Designing a minibinder for an acyl-CoA thioesterase

How does a small protein grip a surface that mixes exposed backbone, oily patches and scattered charges? This site on an acyl-CoA thioesterase from Pseudomonadota offers all three. Burying nonpolar side chains is favorable, but polar groups that lose their water need new partners. Every structure and change in binding described here is a computer prediction, not an experimental observation.

Target sequence: MKEPAIRTRAMPKDTNSAGDIWGGWLLAQMDLAGEAAARERTRCRVVTVAVDAMEFLRPVKVGDVVSFYADVVEEGRTSLIVEVRAIANSEDSGIKHRVTEGRFTFVAIGPDGSPQKVDPGQRR

Starting binder, 87 residues: MREPVITPQGRVVYVVRYVDARGRRHVNYLMVPRQSVAELERRLGRALARHSGSRIESVRAVPLDDGPLEPATYDEAAREALIEVAL

Folding the sequences together gives this model.
């Protein structure tokens, strides 16, 4: 069973004035989760450059415990695509549901910040 | 001046809208060091045209305020342009 890269509770401080959890908060958590997977896969410093194929399936509510799962789904020469999925466990109901998923593009960078080749290690 | 969304790595999040060669509209998020929106739009427009024949429509920094994020569309063809501009 895969463990989440991040598991955290959505708190009142993460809400806007209307009481909704900010999309920026979700994006930041997804980015951290994706970065962790990309770094583990490549052993390189990585930088996030883009997000596509992103959907917001259900809102996150204050009190939800959200688990962020990240899987490398594609490797290019200097880049990786990481699929990040967020699963919320509702405090009120205990029911788990998907809240967001997206594909994050990371680029491996060298000491000078230039792109460098991705080394997939011993696994393909 | 509204504060933009900034990633944990310190990059500003920009929402990018463009039209691909088949006339379909796309939304993507681009993470780059803070810079002029006009300059980013020009650079991205040239890269999109070169790599995929797409036409840029707009670039805006995503504000930190309470607006919901717009879903991003899938467009593999634009990937190289986005990488080029982000680095």
């Amino acid at each position: 069973m895969k463990e989440p890269a991040i598991r955290t509770r959505a708190m009142p401080k993460d809400t806007n004035s209307a009481g909704d959890i900010w999309g920026g908060w979700l994006l930041a958590q997804m980015d951290l989760a994706g970065e962790a997977a990309a770094r583990e896969r490549t052993r390189c410093r990585v930088v996030t450059v883009a997000v596509d194929a992103m959907e917001f399936l259900r809102p996150v509510k204050v009190g939800d415990v959200v688990s962020f799962y990240a899987d490398v789904v594609e490797e290019g020469r200097t880049s990786l695509i990481v699929e990040v999925r967020a699963i919320a466990n509702s405090e009120d109901s205990g029911i788990k549901h998907r809240v967001t998923e997206g594909r994050f593009t990371f680029v491996a960078i060298g000491p000078d910040g230039s792109p460098q080749k991705v080394d997939p290690g011993q696994r393909r | 001046m509204r504060e933009p969304v900034i990633t944990p790595q310190g990059r500003v999040v920009y929402v990018v809208r463009y039209v691909d060669a088949r006339g379909r509209r796309h939304v993507n998020y681009l993470m780059v060091p803070r810079q002029s929106v006009a300059e980013l739009e020009r650079r991205l427009g040239r890269a999109l045209a070169r790599h995929s024949g797409s036409r840029i429509e707009s670039v805006r920094a995503v504000p930190l305020d309470d607006g919901p994020l717009e879903p991003a569309t899938y467009d593999e063809a634009a990937r190289e342009a986005l990488i080029e501009v982000a680095l």

In the starting model, the binder's second strand pairs with target Val49 and Val51. A long loop runs across target Trp22, Phe56 and Met54, and the final helix lies against the target's sheet. Each design is made from, and compared with, the best design so far. Residues belong to the binder unless marked as the target's.

Design 1. Asp65 goes to Glu and Arg79 to His. Asp65 has no steady contact, while Arg79 forms a salt bridge with target Glu74 and rests on target Ile81. By the model, this design is less likely to bind. The pose shifts, Glu65 only grazes the target, and Met31 loses its backbone hydrogen bond to target Val49. The shorter, mostly neutral His79 makes no salt bridge, a plausible cause.

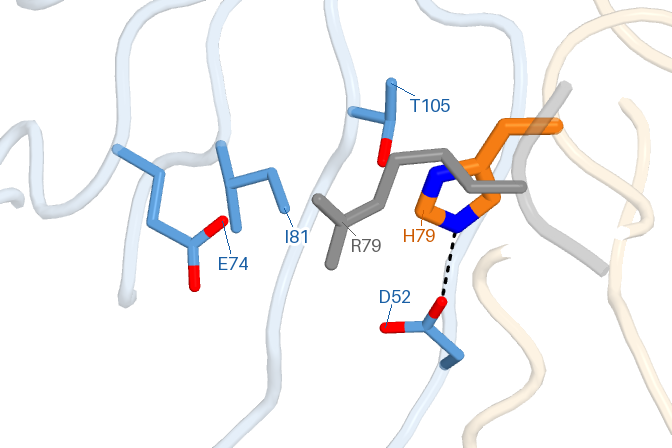
Arg79 to His near target Glu74 and Ile81, with the old side chain gray, the new one orange and target residues blue. Throughout, dashed lines are the polar contacts of just the one model drawn; only those that persist from model to model count as bonds in the text.

Design 2. Arg11, which lies against target Val47, becomes Lys, and the salt-bridging Arg79 becomes Asn. The model finds binding much less likely. Both new residues make only glancing contacts. Like His, Asn lacks the reach and charge to pair with target Glu74, though Lys11 may share the blame.

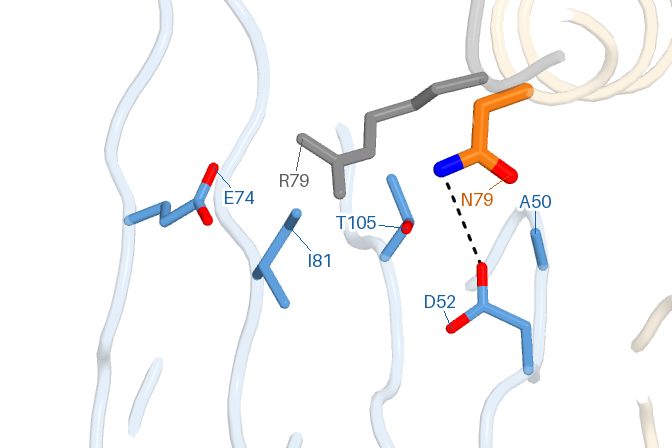
Arg79 to Asn, with target Asp52, Glu74, Ile81 and Thr105.

Design 3. The swaps are Gln9 to Asn and Tyr29 to Val. Gln9 hydrogen-bonds to target Glu35; Tyr29 pairs with the backbone of target Val51 and touches target Met54. Predicted binding becomes far less likely. Val29 keeps the backbone pairing but leaves target Met54, and Asn9 loses its hydrogen bond. Both side chains may simply be too short.

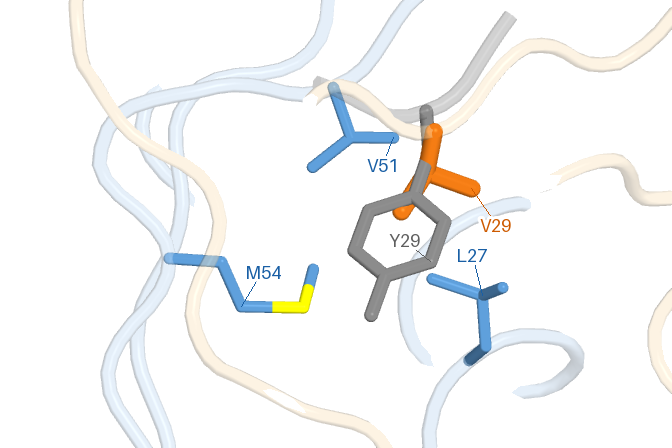
Tyr29 to Val, with target Leu27, Val51 and Met54.

Design 4. Val13 and Ala72 each become Met. Val13 touches target Leu27, while Ala72 sits against the target, its backbone bonded to target Ala53 and Met54. The result is much less likely to bind, by the model. Met13 keeps its contact, but Met72 and neighboring Thr73 lose their backbone bonds. A bulky residue at 72 probably pries the chains apart.

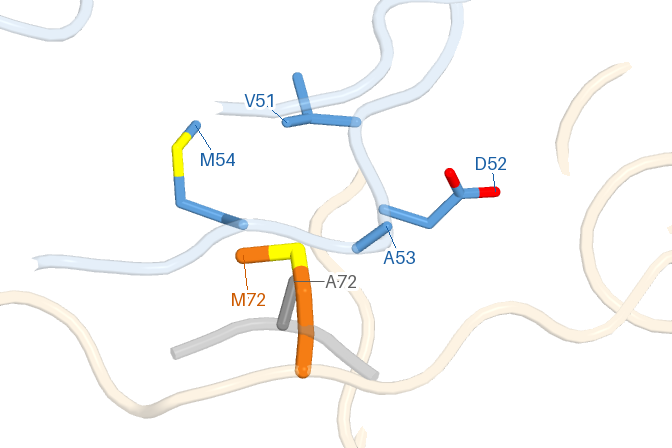
Ala72 to Met, with target Val51, Asp52, Ala53 and Met54.

Design 5. Met31 goes to Leu and Ile83 to Glu. Met31 contacts target Leu27 and the stretch from target Thr48 to Val51; Ile83 covers target Thr105 and Val107. The modelled chance of binding drops sharply. Leu31 rests only on target Asp31, without the backbone bond to target Val49, and Glu83 brings a charge against target valines. Either the branched Leu or the poorly hydrated carboxylate could be responsible.

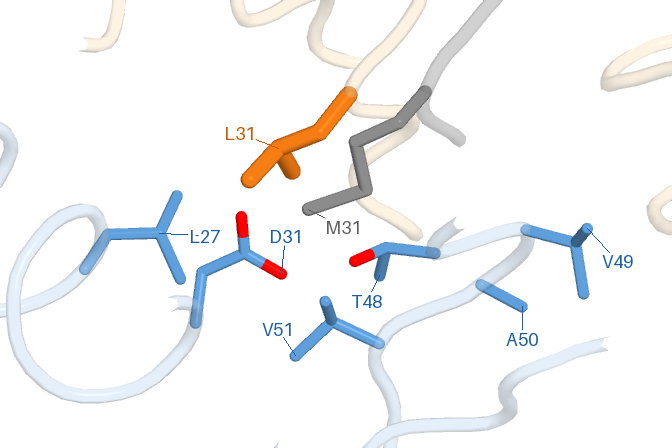
Met31 to Leu, with target Leu27, Asp31 and Thr48 to Val51.

Design 6. Glu70, which brushes target Phe56, becomes Arg, and Leu82, which rests on target Ala50, becomes Asp. The model rates this design far less likely to bind and cannot place it reliably. There are thus no new contacts to read, but a carboxylate replacing a packed leucine is a reasonable suspect.

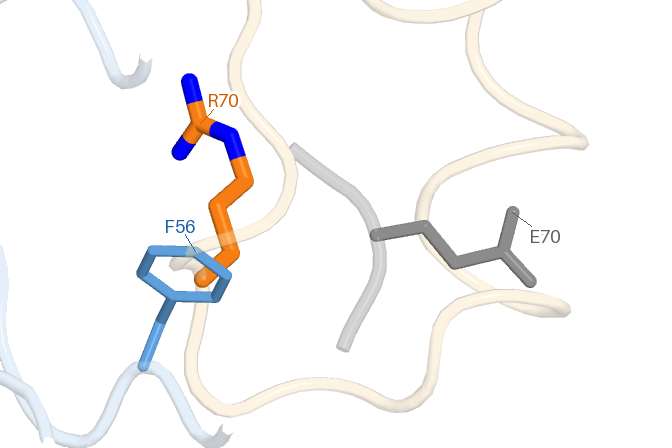
Glu70 to Arg, overlaid on the earlier pose beside target Phe56.

Design 7. Leu30 goes to Glu and Pro71 to Ala. Leu30 lightly touches target Val49 and Ala50, and Pro71 grazes target Met54 and Phe56. Binding is again much less likely, by the model, and no dependable pose emerges. Such light contacts hardly explain this; the two residues may instead support the binder's own shape.

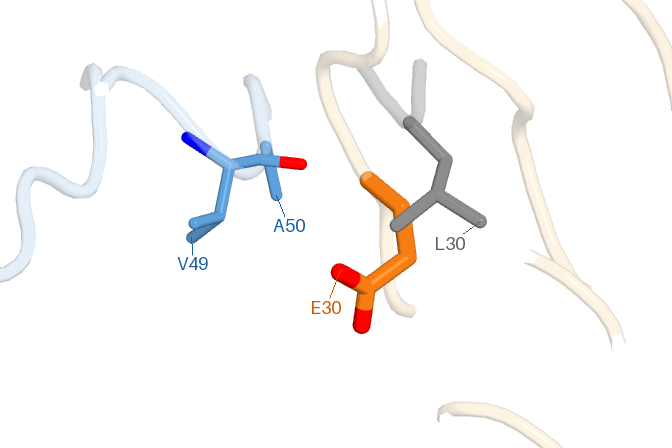
Leu30 to Glu, overlaid on the earlier pose beside target Val49 and Ala50.

Design 8. The swaps are Arg11 to Trp and Tyr74 to Thr, at positions touching target Val47 and Ala53, respectively. The prediction is that binding becomes far less likely. Trp11 scarcely reaches target Val47, Thr74 lies against target Asp52 instead, and Arg79 loses its salt bridge. The cost may come from several contacts loosening together.

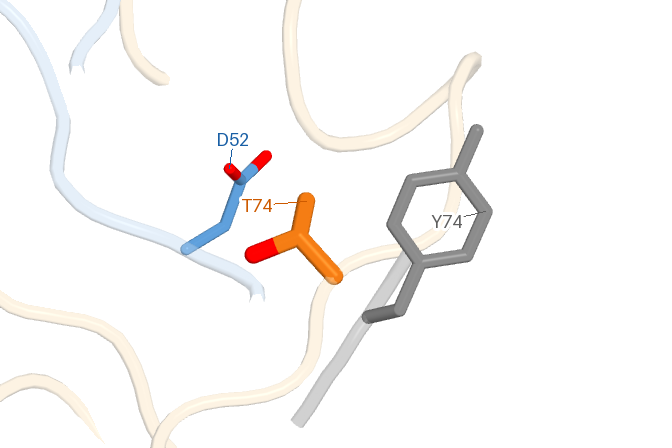
Tyr74 to Thr near target Asp52, with the old binder overlaid on the new pose.

Design 9. Ile56, which has no steady target contact, becomes Val, and Tyr74, on target Ala53, becomes Pro. This design is more likely to bind, by the model, and becomes the best design so far, carrying both swaps forward. Pro74 keeps the contact, and the backbone of Asp75 gains a hydrogen bond to target Asp52. Proline may hold the loop in a suitable shape, although Val56, still without contacts, could help indirectly.

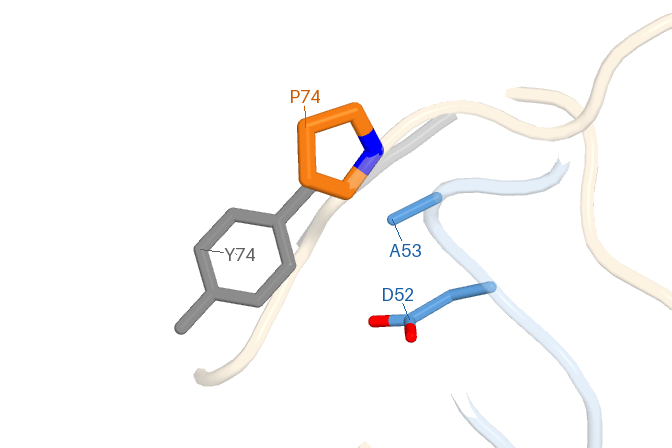
Tyr74 to Pro, with target Asp52 and Ala53.

Design 10. Leu30, lightly touching target Val49 and Ala50, goes to Phe, and Asp75, bonded to target Asp52, goes to Tyr. The model makes this design much less likely to bind. Phe30 settles onto target Val49, but Tyr75 loses the hydrogen bond. Gln9 also gives up bonds that it makes to the backbone of target Val46 and Thr48 in the best design so far. The added packing apparently cannot repay these losses.

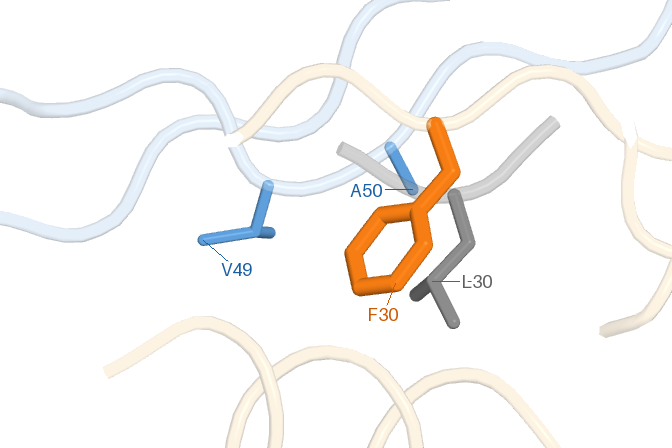
Leu30 to Phe, with target Val49 and Ala50.

Design 11. Pro71, grazing target Met54 and Phe56, becomes Ser, and Pro74, on target Ala53, becomes Phe. Binding is predicted to be less likely. Ser71 gains a hydrogen bond to the backbone of target Met54 and Phe74 retains its contact, but Asp75 loses its bond to target Asp52. Removing both prolines may leave the loop too flexible.

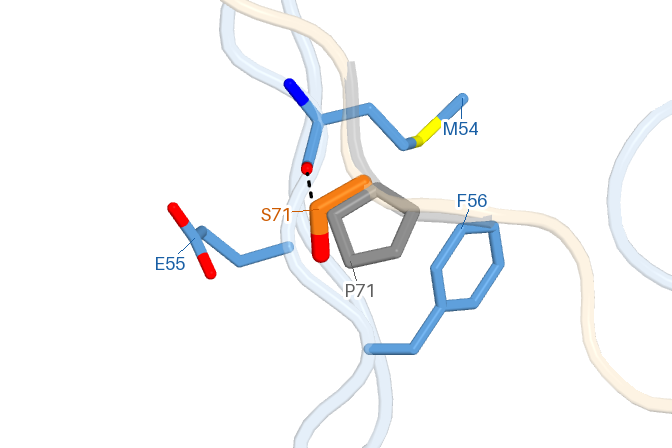
Pro71 to Ser, with target Met54, Glu55 and Phe56.

Design 12. Gln9 goes to His and Glu70 to Pro. Gln9 touches target Val47 and bonds to target Glu35, Val46 and Thr48, while Glu70 skims target Phe56. By the model, the variant is less likely to bind. Pro70 skims the same ring, but His9 keeps only target Glu35, and Met31 slips off target Val49 and Ala50. Histidine probably cannot match the reach and bonding geometry of the glutamine amide.

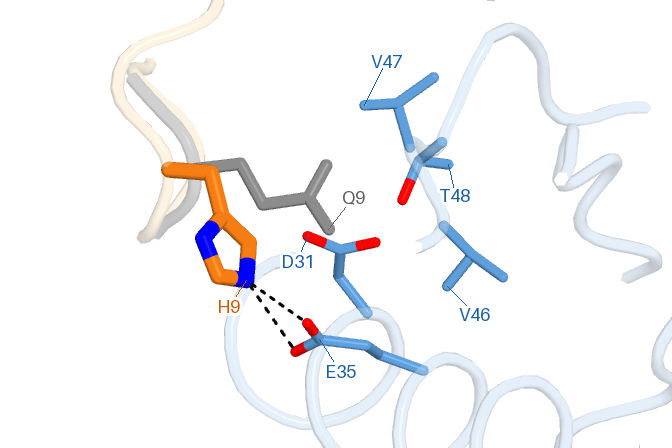
Gln9 to His, with target Glu35, Val46, Val47 and Thr48.

Design 13. Asp75, whose backbone bonds to target Asp52, becomes Pro. Leu87, nestled among target Val49, Val107 and Pro115, becomes Asp. The model finds binding far less likely and gives no trustworthy placement. Both swaps are suspect: proline has no backbone NH to donate, and aspartate suits a nonpolar patch poorly.

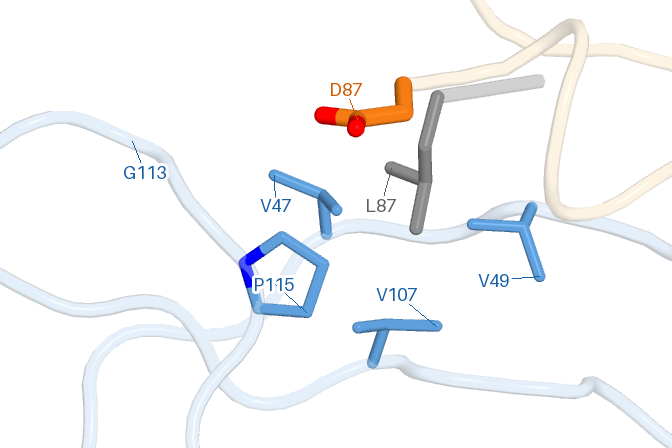
Leu87 to Asp, with target Val49, Val107 and Pro115.

Design 14. Glu70, at the edge of target Phe56, goes to Trp, and Ala72, bonded to the backbone of target Ala53 and Met54, goes to Leu. The computed likelihood of binding falls steeply, and the pose is uncertain. As with Met72, bulk may obstruct backbone pairing, though Trp70 could also interfere.

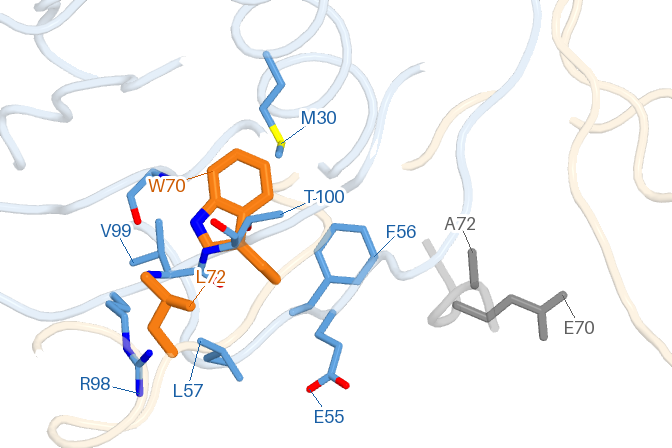
Ala72 to Leu and Glu70 to Trp, overlaid on the earlier pose with target Glu55, Phe56 and Leu57.

Design 15. Leu69 becomes Val and Glu70 becomes His. Leu69 fits against target Gly23, Leu27 and Phe56, while Glu70 just meets the last of these. This pair leaves the design much less likely to bind, by the model. Val69 only brushes target Phe56, and His70 makes no steady contact. Valine seems too short to fill the space.

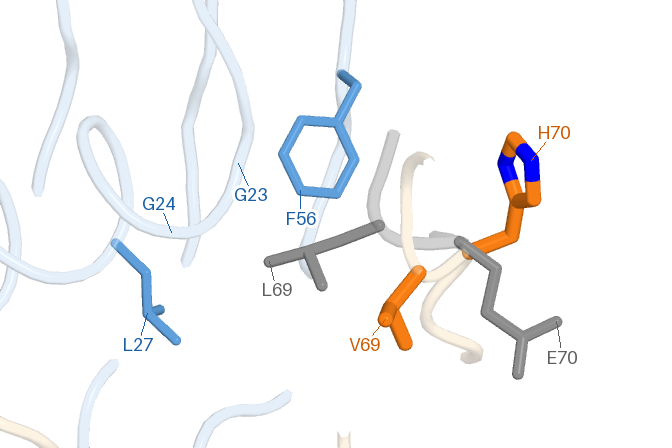
Leu69 to Val and Glu70 to His, with target Gly23, Leu27 and Phe56.

Design 16. Val32, without a steady target contact, goes to Ala, and Leu64, on target Trp22, goes to Asp. The model judges this design more likely to bind, so it becomes the best design so far and both swaps are kept. Asp64 still lies on target Trp22, while Asp66 now touches target Asn16 and bonds to the backbone of target Ser17. A repositioned loop may explain the gain, but Ala32, though it makes no contact, cannot be ruled out.

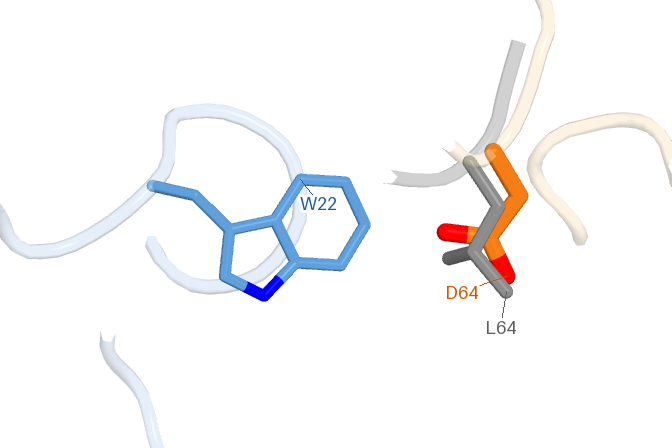
Leu64 to Asp, beside target Trp22.

Design 17. Asn28, against target Asp52, becomes Tyr, and Leu69, against target Gly23, Leu27 and Phe56, becomes Lys. Binding is less likely, by the model. Tyr28 spreads across target Ala50 to Asp52 and hydrogen-bonds to the aspartate. However, Lys69 largely leaves its patch, and Asp66 and Thr73 lose their hydrogen bonds. As with Val69, the loss of leucine's fit probably loosens the loop.

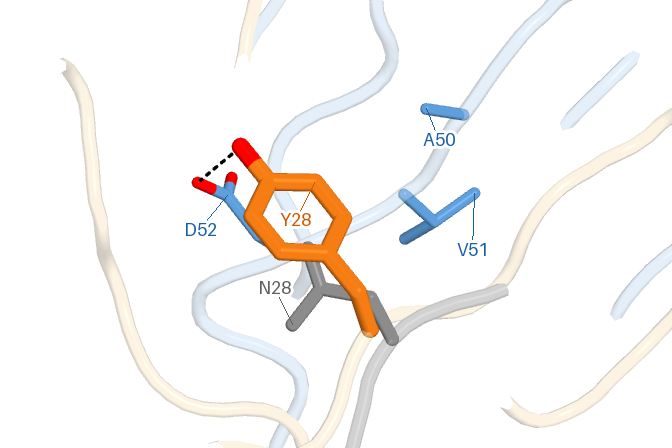
Asn28 to Tyr, with target Ala50, Val51 and Asp52.

The best design overall is design 16, which carries Val32 to Ala, Ile56 to Val, Leu64 to Asp and Tyr74 to Pro. By the model, it is far more likely to bind than the starting design, and its interface is predicted with confidence.

Final binder: MREPVITPQGRVVYVVRYVDARGRRHVNYLMAPRQSVAELERRLGRALARHSGSRVESVRAVPDDDGPLEPATPDEAAREALIEVAL

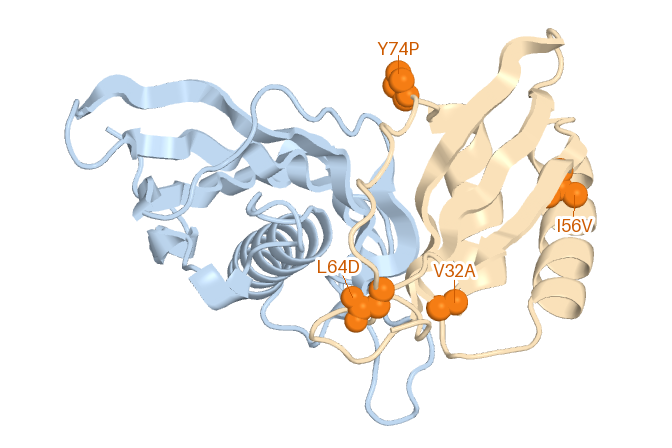
The final complex, with the target pale blue, the binder pale orange and side chains that differ from the start as orange spheres.

What does this target want? Since swaps came in pairs, preferences at single positions remain inferences. The predictions favor backbone pairing with target Val49, Val51, Ala53 and Met54, supported by Tyr29, a flexible Met31 and a small Ala72. They favor well-fitted nonpolar side chains at Leu69, Leu82, Ile83 and Leu87, and long polar ones at Gln9, Arg11 and Arg79, the last pairing with target Glu74. Pro74 and Asp64 each accompany new hydrogen bonds from nearby loop residues. The predictions argue against bulk at 72, acids on the helix's nonpolar face, shortening the side chains at 9, 69 or 79, and adding contacts at the expense of existing backbone bonds.